Shaping a minibinder for an Aureimonas DUF951 protein

The starting design is an 88-residue helical minibinder that rests its first two helices against a DUF951 domain-containing protein from Aureimonas. Structures and binding outcomes here are all computed, with nothing measured.

Target: MPRRDNIGLTLKQTHDLGMLIRVRCNMCRRTRHYHSADMLMLLGNIEVDSMMGRLKCEGCGLKDATEVYAVDPPASERQSIRVRTLTAIKIIRRPVWRED

Starting binder: MDREDFLYALERLQKYLAVFFSDENDLELFEKMLRHFKRNMEEHGEYSPEMDELLRELKELKDKKKNGEITIEELREESEALIEEKKQ

Backbone model:
Amino acid sequence: MPRRDNIGLTLKQTHDLGMLIRVRCNMCRRTRHYHSADMLMLLGNIEVDSMMGRLKCEGCGLKDATEVYAVDPPASERQSIRVRTLTAIKIIRRPVWRED
Amino acid sequence: MDREDFLYALERLQKYLAVFFSDENDLELFEKMLRHFKRNMEEHGEYSPEMDELLRELKELKDKKKNGEITIEELREESEALIEEKKQ
Repeated sequence: MPRRDNIGLTLKQTHDLGMLIRVRCNMCRRTRHYHSADMLMLLGNIEVDSMMGRLKCEGCGLKDATEVYAVDPPASERQSIRVRTLTAIKIIRRPVWRED
Repeated sequence: MDREDFLYALERLQKYLAVFFSDENDLELFEKMLRHFKRNMEEHGEYSPEMDELLRELKELKDKKKNGEITIEELREESEALIEEKKQ
């Protein structure tokens, strides 16, 4: 589990500050950057630390191998960062049944 | 830390303060934002003694507000002045 301290920042706070959300998979060692606004839309206004376990790694499929950080990279680094942008949310209907 | 990076860091810090003062946030958030700002800069190797001193001075202003020695408006004004001084 990551030891980085997101200090209780919420996704709205990170958005207001212009931060990025960095997600790293410990198994795949892959790092992705996202806009806070997109994560706010997906997950609601939760604390950044609460995002752990809610994001599935696209490489290994695991949810519990991800580390999540709110980051405010310097200007030089921001120019080279490719941020993933949310283009759509697909809704899957999963029925639940019972016998009466 | 070169001058361009230092000025960019000061502009980011001004944004942190603007967000704090535009919302009815408590002083705990003020200190949390400063601590996160410092940690983020250290991770990128862009931290400097001048920035550390500025962050310390901002925390001292926050403590004065917590102790009732200054008002929230004085905290805002003095914090903004400290940052502008460093931009000289």

From the first helix, Arg12 and Tyr16 reach the target's Leu17 and Asp72. The second helix runs from the target's Ile7 loop to its Pro73 and Pro74. Each step changes binder residues in the template, meaning the best design so far.

With histidine in place of Arg12, arginine in place of Lys15 and Lys32, and proline in place of Glu43, how well does the binder bind? Probably far less well, and no reliable pose is predicted. Arg12 and Glu43 form salt bridges with target Asp72 and Arg4 in the template, and proline may also distort the second helix. The template stays.

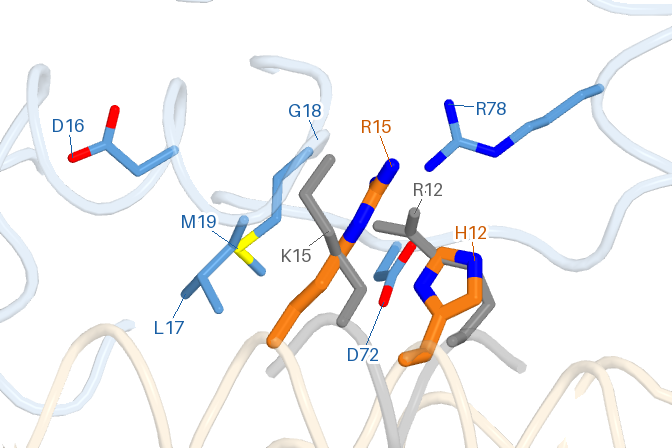
Histidine in place of Arg12 and arginine in place of Lys15 near target Leu17 and Asp72, with old side chains gray, new ones orange and target residues blue. Each close-up shows one of several predicted models, with close polar atoms joined by dashes; the discussion ignores those that don't recur across predictions.

How would glutamine in place of Arg12, glycine in place of Asn25, arginine in place of Glu42 and tyrosine in place of His44 affect engagement? They greatly strengthen predicted engagement. Gln12 hydrogen-bonds to target Asp72 without putting a positive charge beside target Arg78. Tyr44 lies against target Val71, Pro73, Pro74 and Glu77, and its broader ring plausibly suits the prolines. Gly25 and Arg42 make no lasting contact. Credit cannot be divided, and all four changes enter the template.

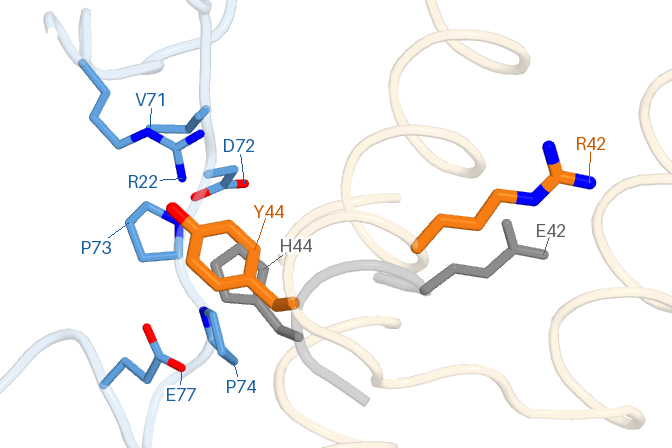
Tyrosine in place of His44 and arginine in place of Glu42, with target Arg22, Val71, Pro73 and Pro74.

What do glutamate in place of Asp23 and asparagine in place of His36 do for binding? They improve it in the prediction. His36 rests on target Leu9, Met19 and Ala70, whereas the smaller Asn36 touches Ile7 and Leu9 and hydrogen-bonds to the Ala70 backbone. That seems the likelier benefit, since Glu23 brings a like charge near target Asp16. Both are kept.

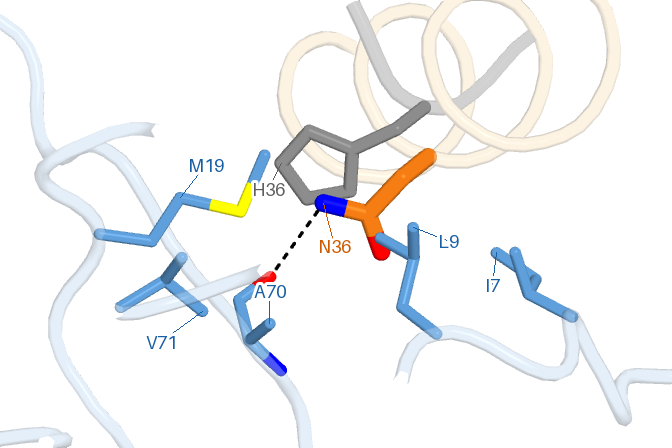
Asparagine in place of His36, with target Ile7, Leu9, Met19 and Ala70.

After phenylalanine in place of Lys15, arginine in place of Asn36, methionine in place of Glu43 and proline in place of Glu46, how does the binder fare? Probably much worse, with no dependable pose. Arginine may be too long for Asn36's niche, and methionine cannot keep the salt bridge Glu43 now makes with target Arg22. None is kept.

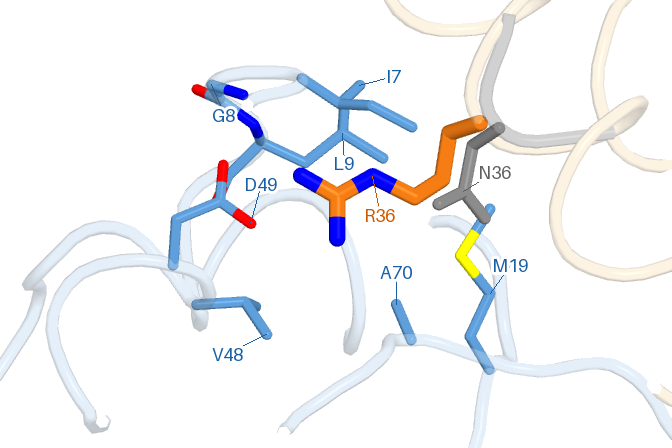
Arginine in place of Asn36, overlaid on the template's pose near target Ile7, Leu9 and Ala70.

How would tryptophan in place of Gln12, leucine in place of Lys15, tyrosine in place of Glu23 and threonine in place of Leu29 alter engagement? They sharply weaken predicted engagement, leaving the placement uncertain. A bulky ring may not fit where Gln12 bonds to target Asp72, and threonine offers target Gln13 less surface than Leu29 does. The template stands.

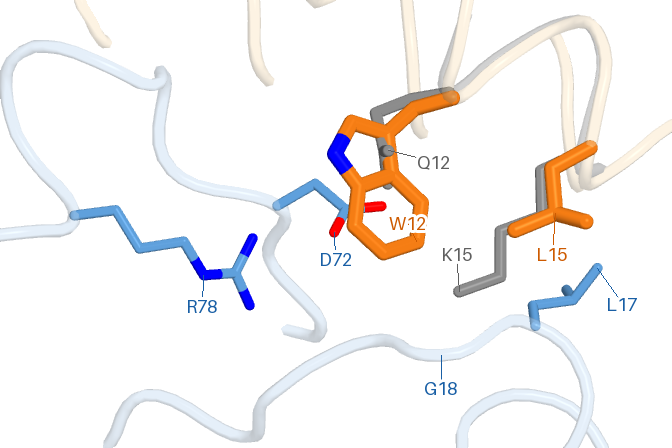
Tryptophan in place of Gln12 and leucine in place of Lys15, overlaid on the template's pose near target Leu17 and Asp72.

And lysine in place of Phe37, glutamine in place of Lys64 and arginine in place of Glu85? Predicted binding improves. These positions have no steady contact with the target before or after, so the effect is presumably indirect. Elsewhere, Gln12 gains hydrogen bonds to the backbone of target Asp72 and Pro73, and Arg39 gains a salt bridge with target Asp49. This becomes the template.

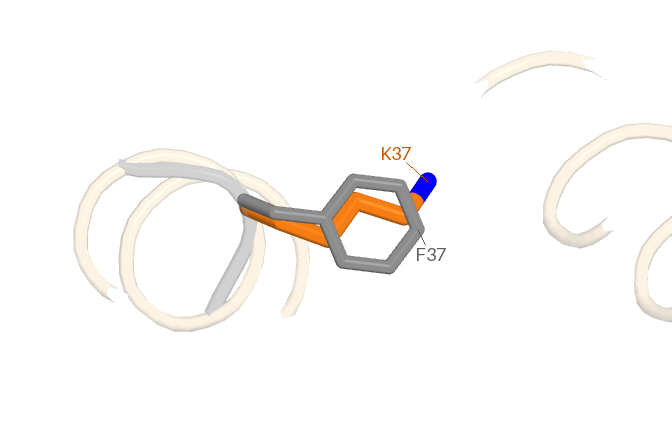
Lysine in place of Phe37, with no target residue close enough to draw.

With serine in place of Arg35, alanine in place of Asn40 and valine in place of Tyr44, how well does it bind? Probably far less well, and the pose is uncertain. Every side chain shrinks. Alanine cannot reproduce Asn40's side-chain hydrogen bonding along the backbone of target Ala70 and Asp72, and valine probably covers less of the target's prolines. The template is unchanged.

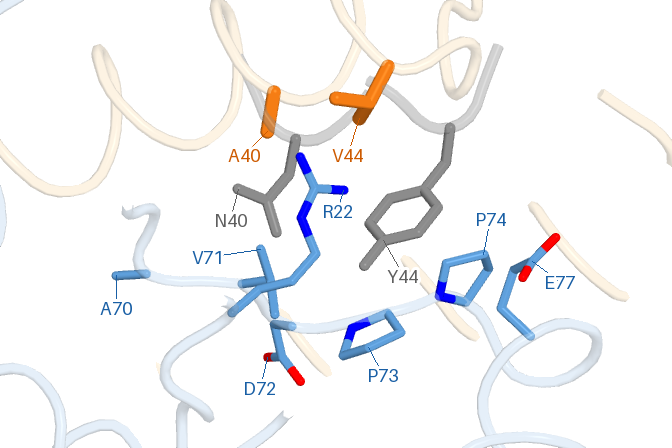
Valine in place of Tyr44 and alanine in place of Asn40, overlaid on the template's pose along target Ala70 to Pro74.

What happens to engagement with asparagine in place of Tyr8, histidine in place of Arg39 and glutamate in place of Asn40? It is predicted to weaken greatly. Asn8 loses the tyrosine's hold on target Pro74, Ala75 and Arg78. His39 still touches target Ile7 and Tyr69 but gives up the bonds to Asp5 and Asp49. Glu40 bonds to the target backbone at Asp72 but no longer at Ala70. All are dropped.

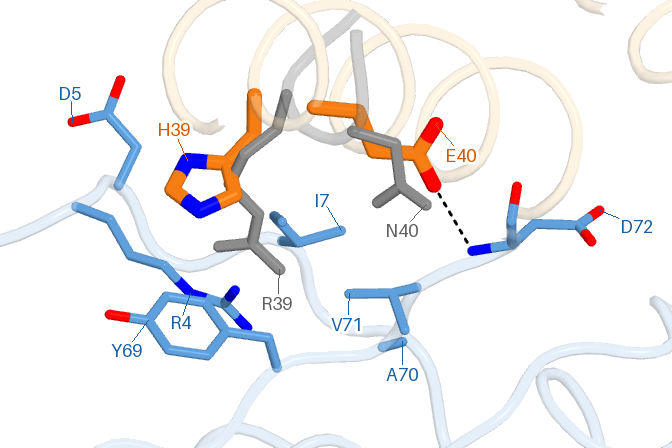
Histidine in place of Arg39 and glutamate in place of Asn40, with target Asp5, Ile7, Ala70 and Asp72.

What about lysine in place of Tyr8, glutamate in place of Lys32 and asparagine in place of Arg35? Predicted binding suffers badly, with no convincing pose. Lys8 would bring positive charge toward target Arg78. The shorter replacements may also fall short of the target loop from Asn6 to Leu9, where Lys32 and Arg35 bond to the backbone. The template stays.

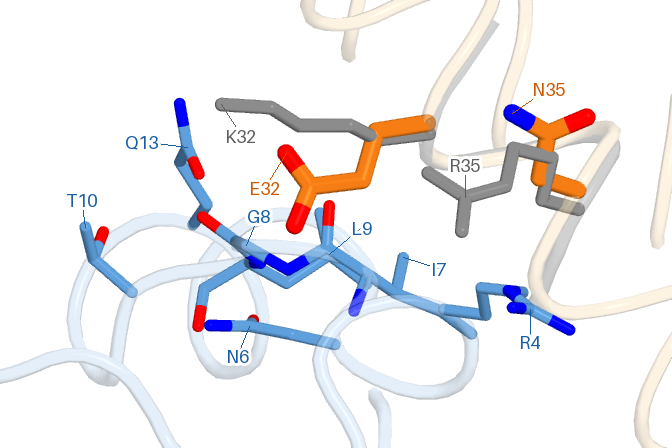
Glutamate in place of Lys32 and asparagine in place of Arg35, overlaid on the template's pose beside target Asn6 to Leu9.

After arginine in place of Tyr16 and lysine in place of Glu43, how does it bind? Probably much more weakly, without a trustworthy pose. Tyr16 covers the target's hydrophobic Leu17 and Met19 while bonding to Asp72, a double role arginine may fill poorly. Lys43 would face target Arg22 with a like charge. Neither is kept.

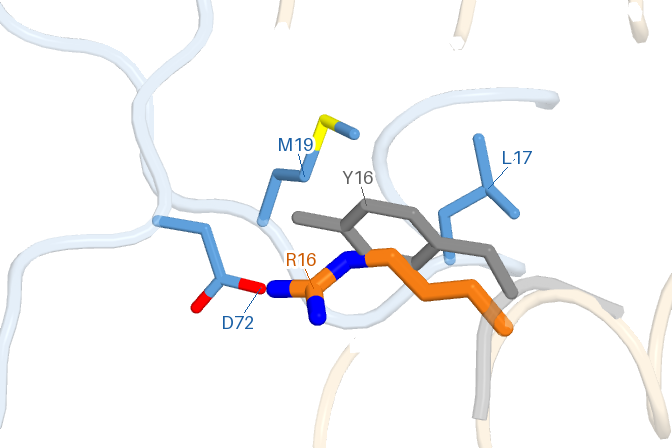
Arginine in place of Tyr16, overlaid on the template's pose near target Leu17, Met19 and Asp72.

How would leucine in place of Glu23, phenylalanine in place of Lys32, methionine in place of Arg39 and arginine in place of Glu46 affect engagement? Modelled engagement falls steeply, and no clear pose emerges. The hydrophobic replacements cannot make Lys32's bond to target Gly8 or Arg39's to target Asp5 and Asp49, which may outweigh removing Glu23's charge near target Asp16. The template holds.

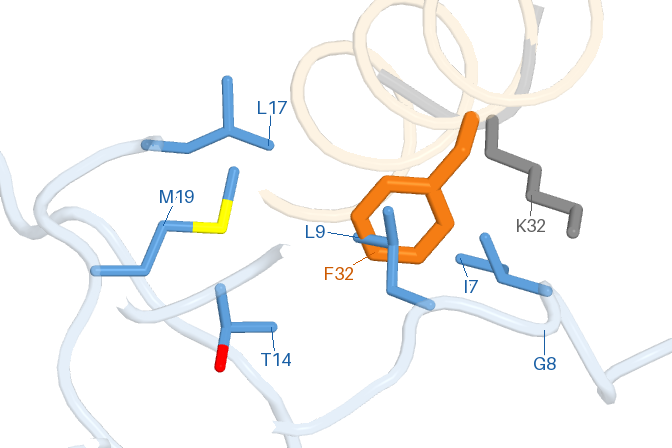
Phenylalanine in place of Lys32, overlaid on the template's pose near target Ile7, Gly8 and Leu9.

What do tyrosine in place of Lys32, asparagine in place of Arg35, tryptophan in place of Asn36 and leucine in place of Glu43 do for binding? They severely impair it in the prediction, and the pose is unreliable. Large rings may crowd the target's Ile7 loop, while leucine cannot pair with target Arg22. These are set aside.

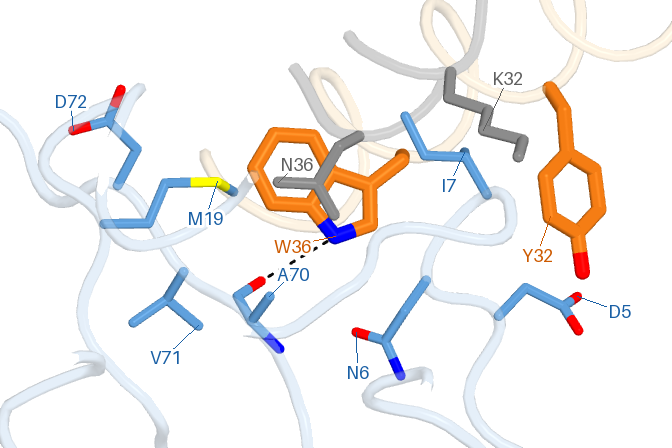
Tryptophan in place of Asn36 and tyrosine in place of Lys32, with target Ile7, Met19 and Ala70.

With alanine in place of Glu53 and tyrosine in place of Lys65, how well does it bind? Probably about as well as before. Both sit on the third helix and make no lasting target contact in either form. A new hydrogen bond from binder Asp5 to the backbone of target Ala75 brings no clear gain, so the template stays.

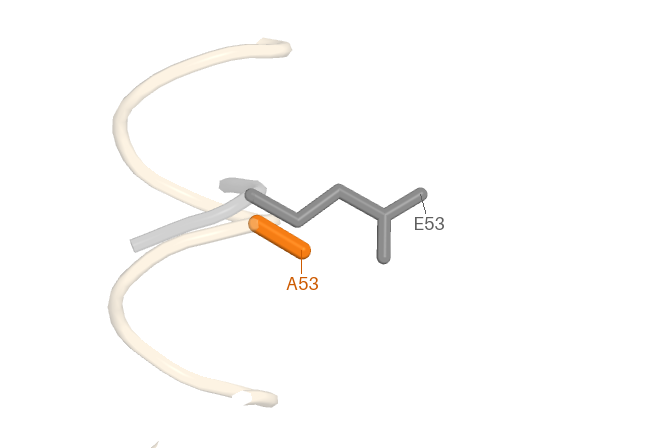
Alanine in place of Glu53, with no target residue near enough to show.

How would glutamine in place of Leu29 and lysine in place of Arg39 alter engagement? Predicted engagement drops sharply, leaving no credible pose. Lysine keeps the charge but lacks the broad, branched tip that may let Arg39 reach both target Asp5 and Asp49. Disturbing Leu29's contact with target Gln13 could matter just as much. Neither is adopted.

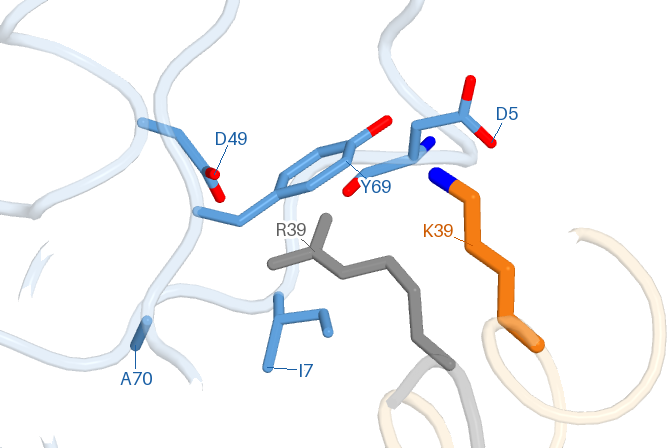
Lysine in place of Arg39, overlaid on the template's pose near target Asp5, Asp49 and Tyr69.

And isoleucine in place of Met33 with lysine in place of Arg35? They have little effect on predicted binding. Ile33 takes over the hydrophobic contact with target Leu17. Lys35 still lies against target Ile7 but loses the bond to the Asn6 backbone, suggesting that bond is dispensable. The template is retained.

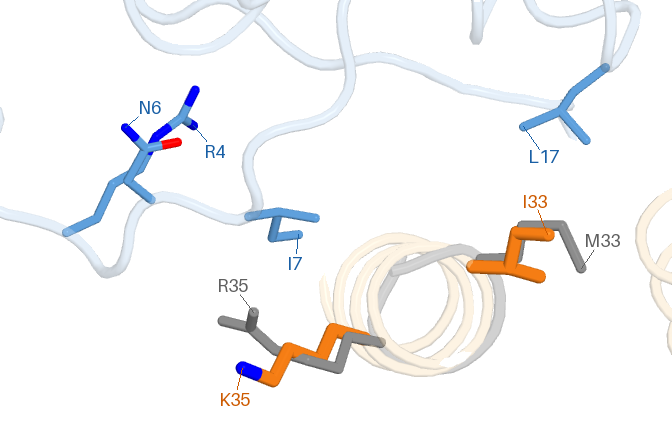
Lysine in place of Arg35 and isoleucine in place of Met33, with target Asn6, Ile7 and Leu17.

After tyrosine in place of Lys32, valine in place of Asn36, threonine in place of Tyr44 and leucine in place of Glu46, how does the binder fare? Probably far worse, with its position unresolved. Valine has no amide to offer the backbone of target Ala70, and threonine no ring for the target's prolines. All are discarded.

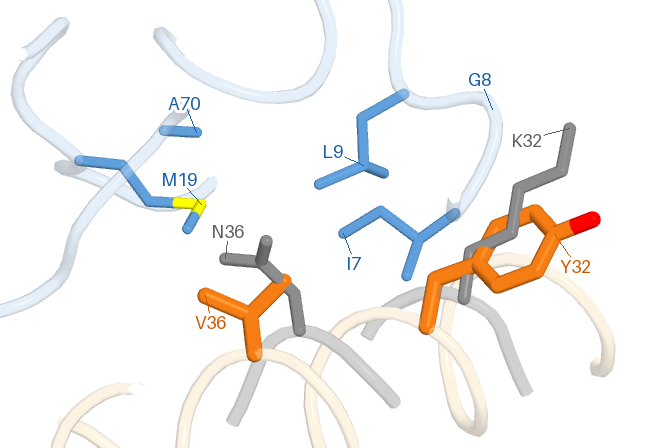
Valine in place of Asn36 and tyrosine in place of Lys32, with target Ile7, Leu9 and Ala70.

What happens to engagement with glutamate in place of Gln12, phenylalanine in place of Leu29 and lysine in place of Glu43? It weakens greatly in the model, which finds no firm pose. Repulsion is a plausible cause, as Glu12 would face target Asp72 and Lys43 target Arg22. The larger ring near target Gln13 may contribute too. The template stands.

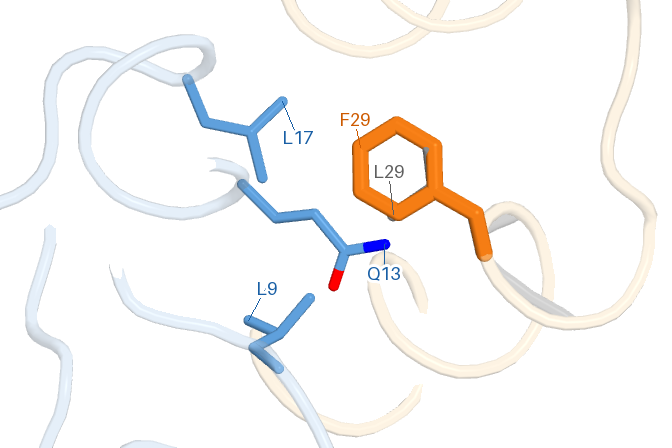
Phenylalanine in place of Leu29, with target Leu9, Gln13 and Leu17.

What do threonine in place of Tyr16 and leucine in place of Val19 do for binding? They heavily impair predicted binding. Thr16 keeps target Leu17 but loses Met19 and Asp72. Leu19 only grazes target Asp16, where valine sits against both Asp16 and Leu17. Gln12 also loses its bonds to the target backbone, and new contacts along the second helix evidently do not compensate. Neither change is kept.

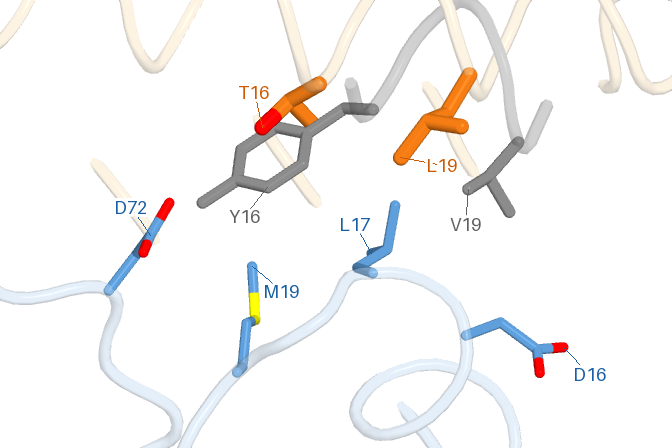
Threonine in place of Tyr16 and leucine in place of Val19, with target Asp16, Leu17, Met19 and Asp72.

The best design is the template from the sixth step, predicted to bind far better than the start and with a confidently modelled interface. It carries Gln12, Glu23, Gly25, Asn36, Lys37, Arg42, Tyr44, Gln64 and Arg85.

Final binder: MDREDFLYALEQLQKYLAVFFSEEGDLELFEKMLRNKKRNMREYGEYSPEMDELLRELKELKDQKKNGEITIEELREESEALIERKKQ

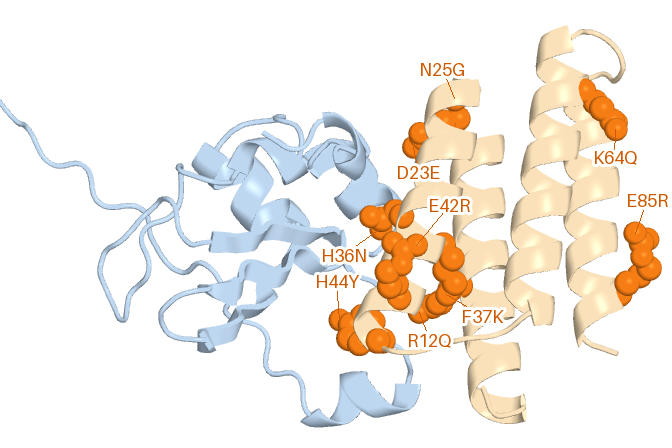
The final complex, with the target pale blue, the binder pale orange and side chains that differ from the start as orange spheres.

Because changes came in groups, individual preferences remain inferences. The predictions favor binder tyrosines at positions 8 and 44 around target Pro74, and at 16 over target Leu17 and Met19, with hydrophobic support from Val19, Leu29 and methionine or isoleucine at 33. They favor neutral amides at 12, 36 and 40 to bond with the target backbone from Ala70 to Pro73. Long, positive side chains at 32 and 35 suit the target's Ile7 loop, while Arg39 and Glu43 complement target Asp49 and Arg22. The predictions argue against bulky residues at 12 and 36, rings at 32, shrinking the tyrosines, and placing like charges opposite target Asp72 or Arg22.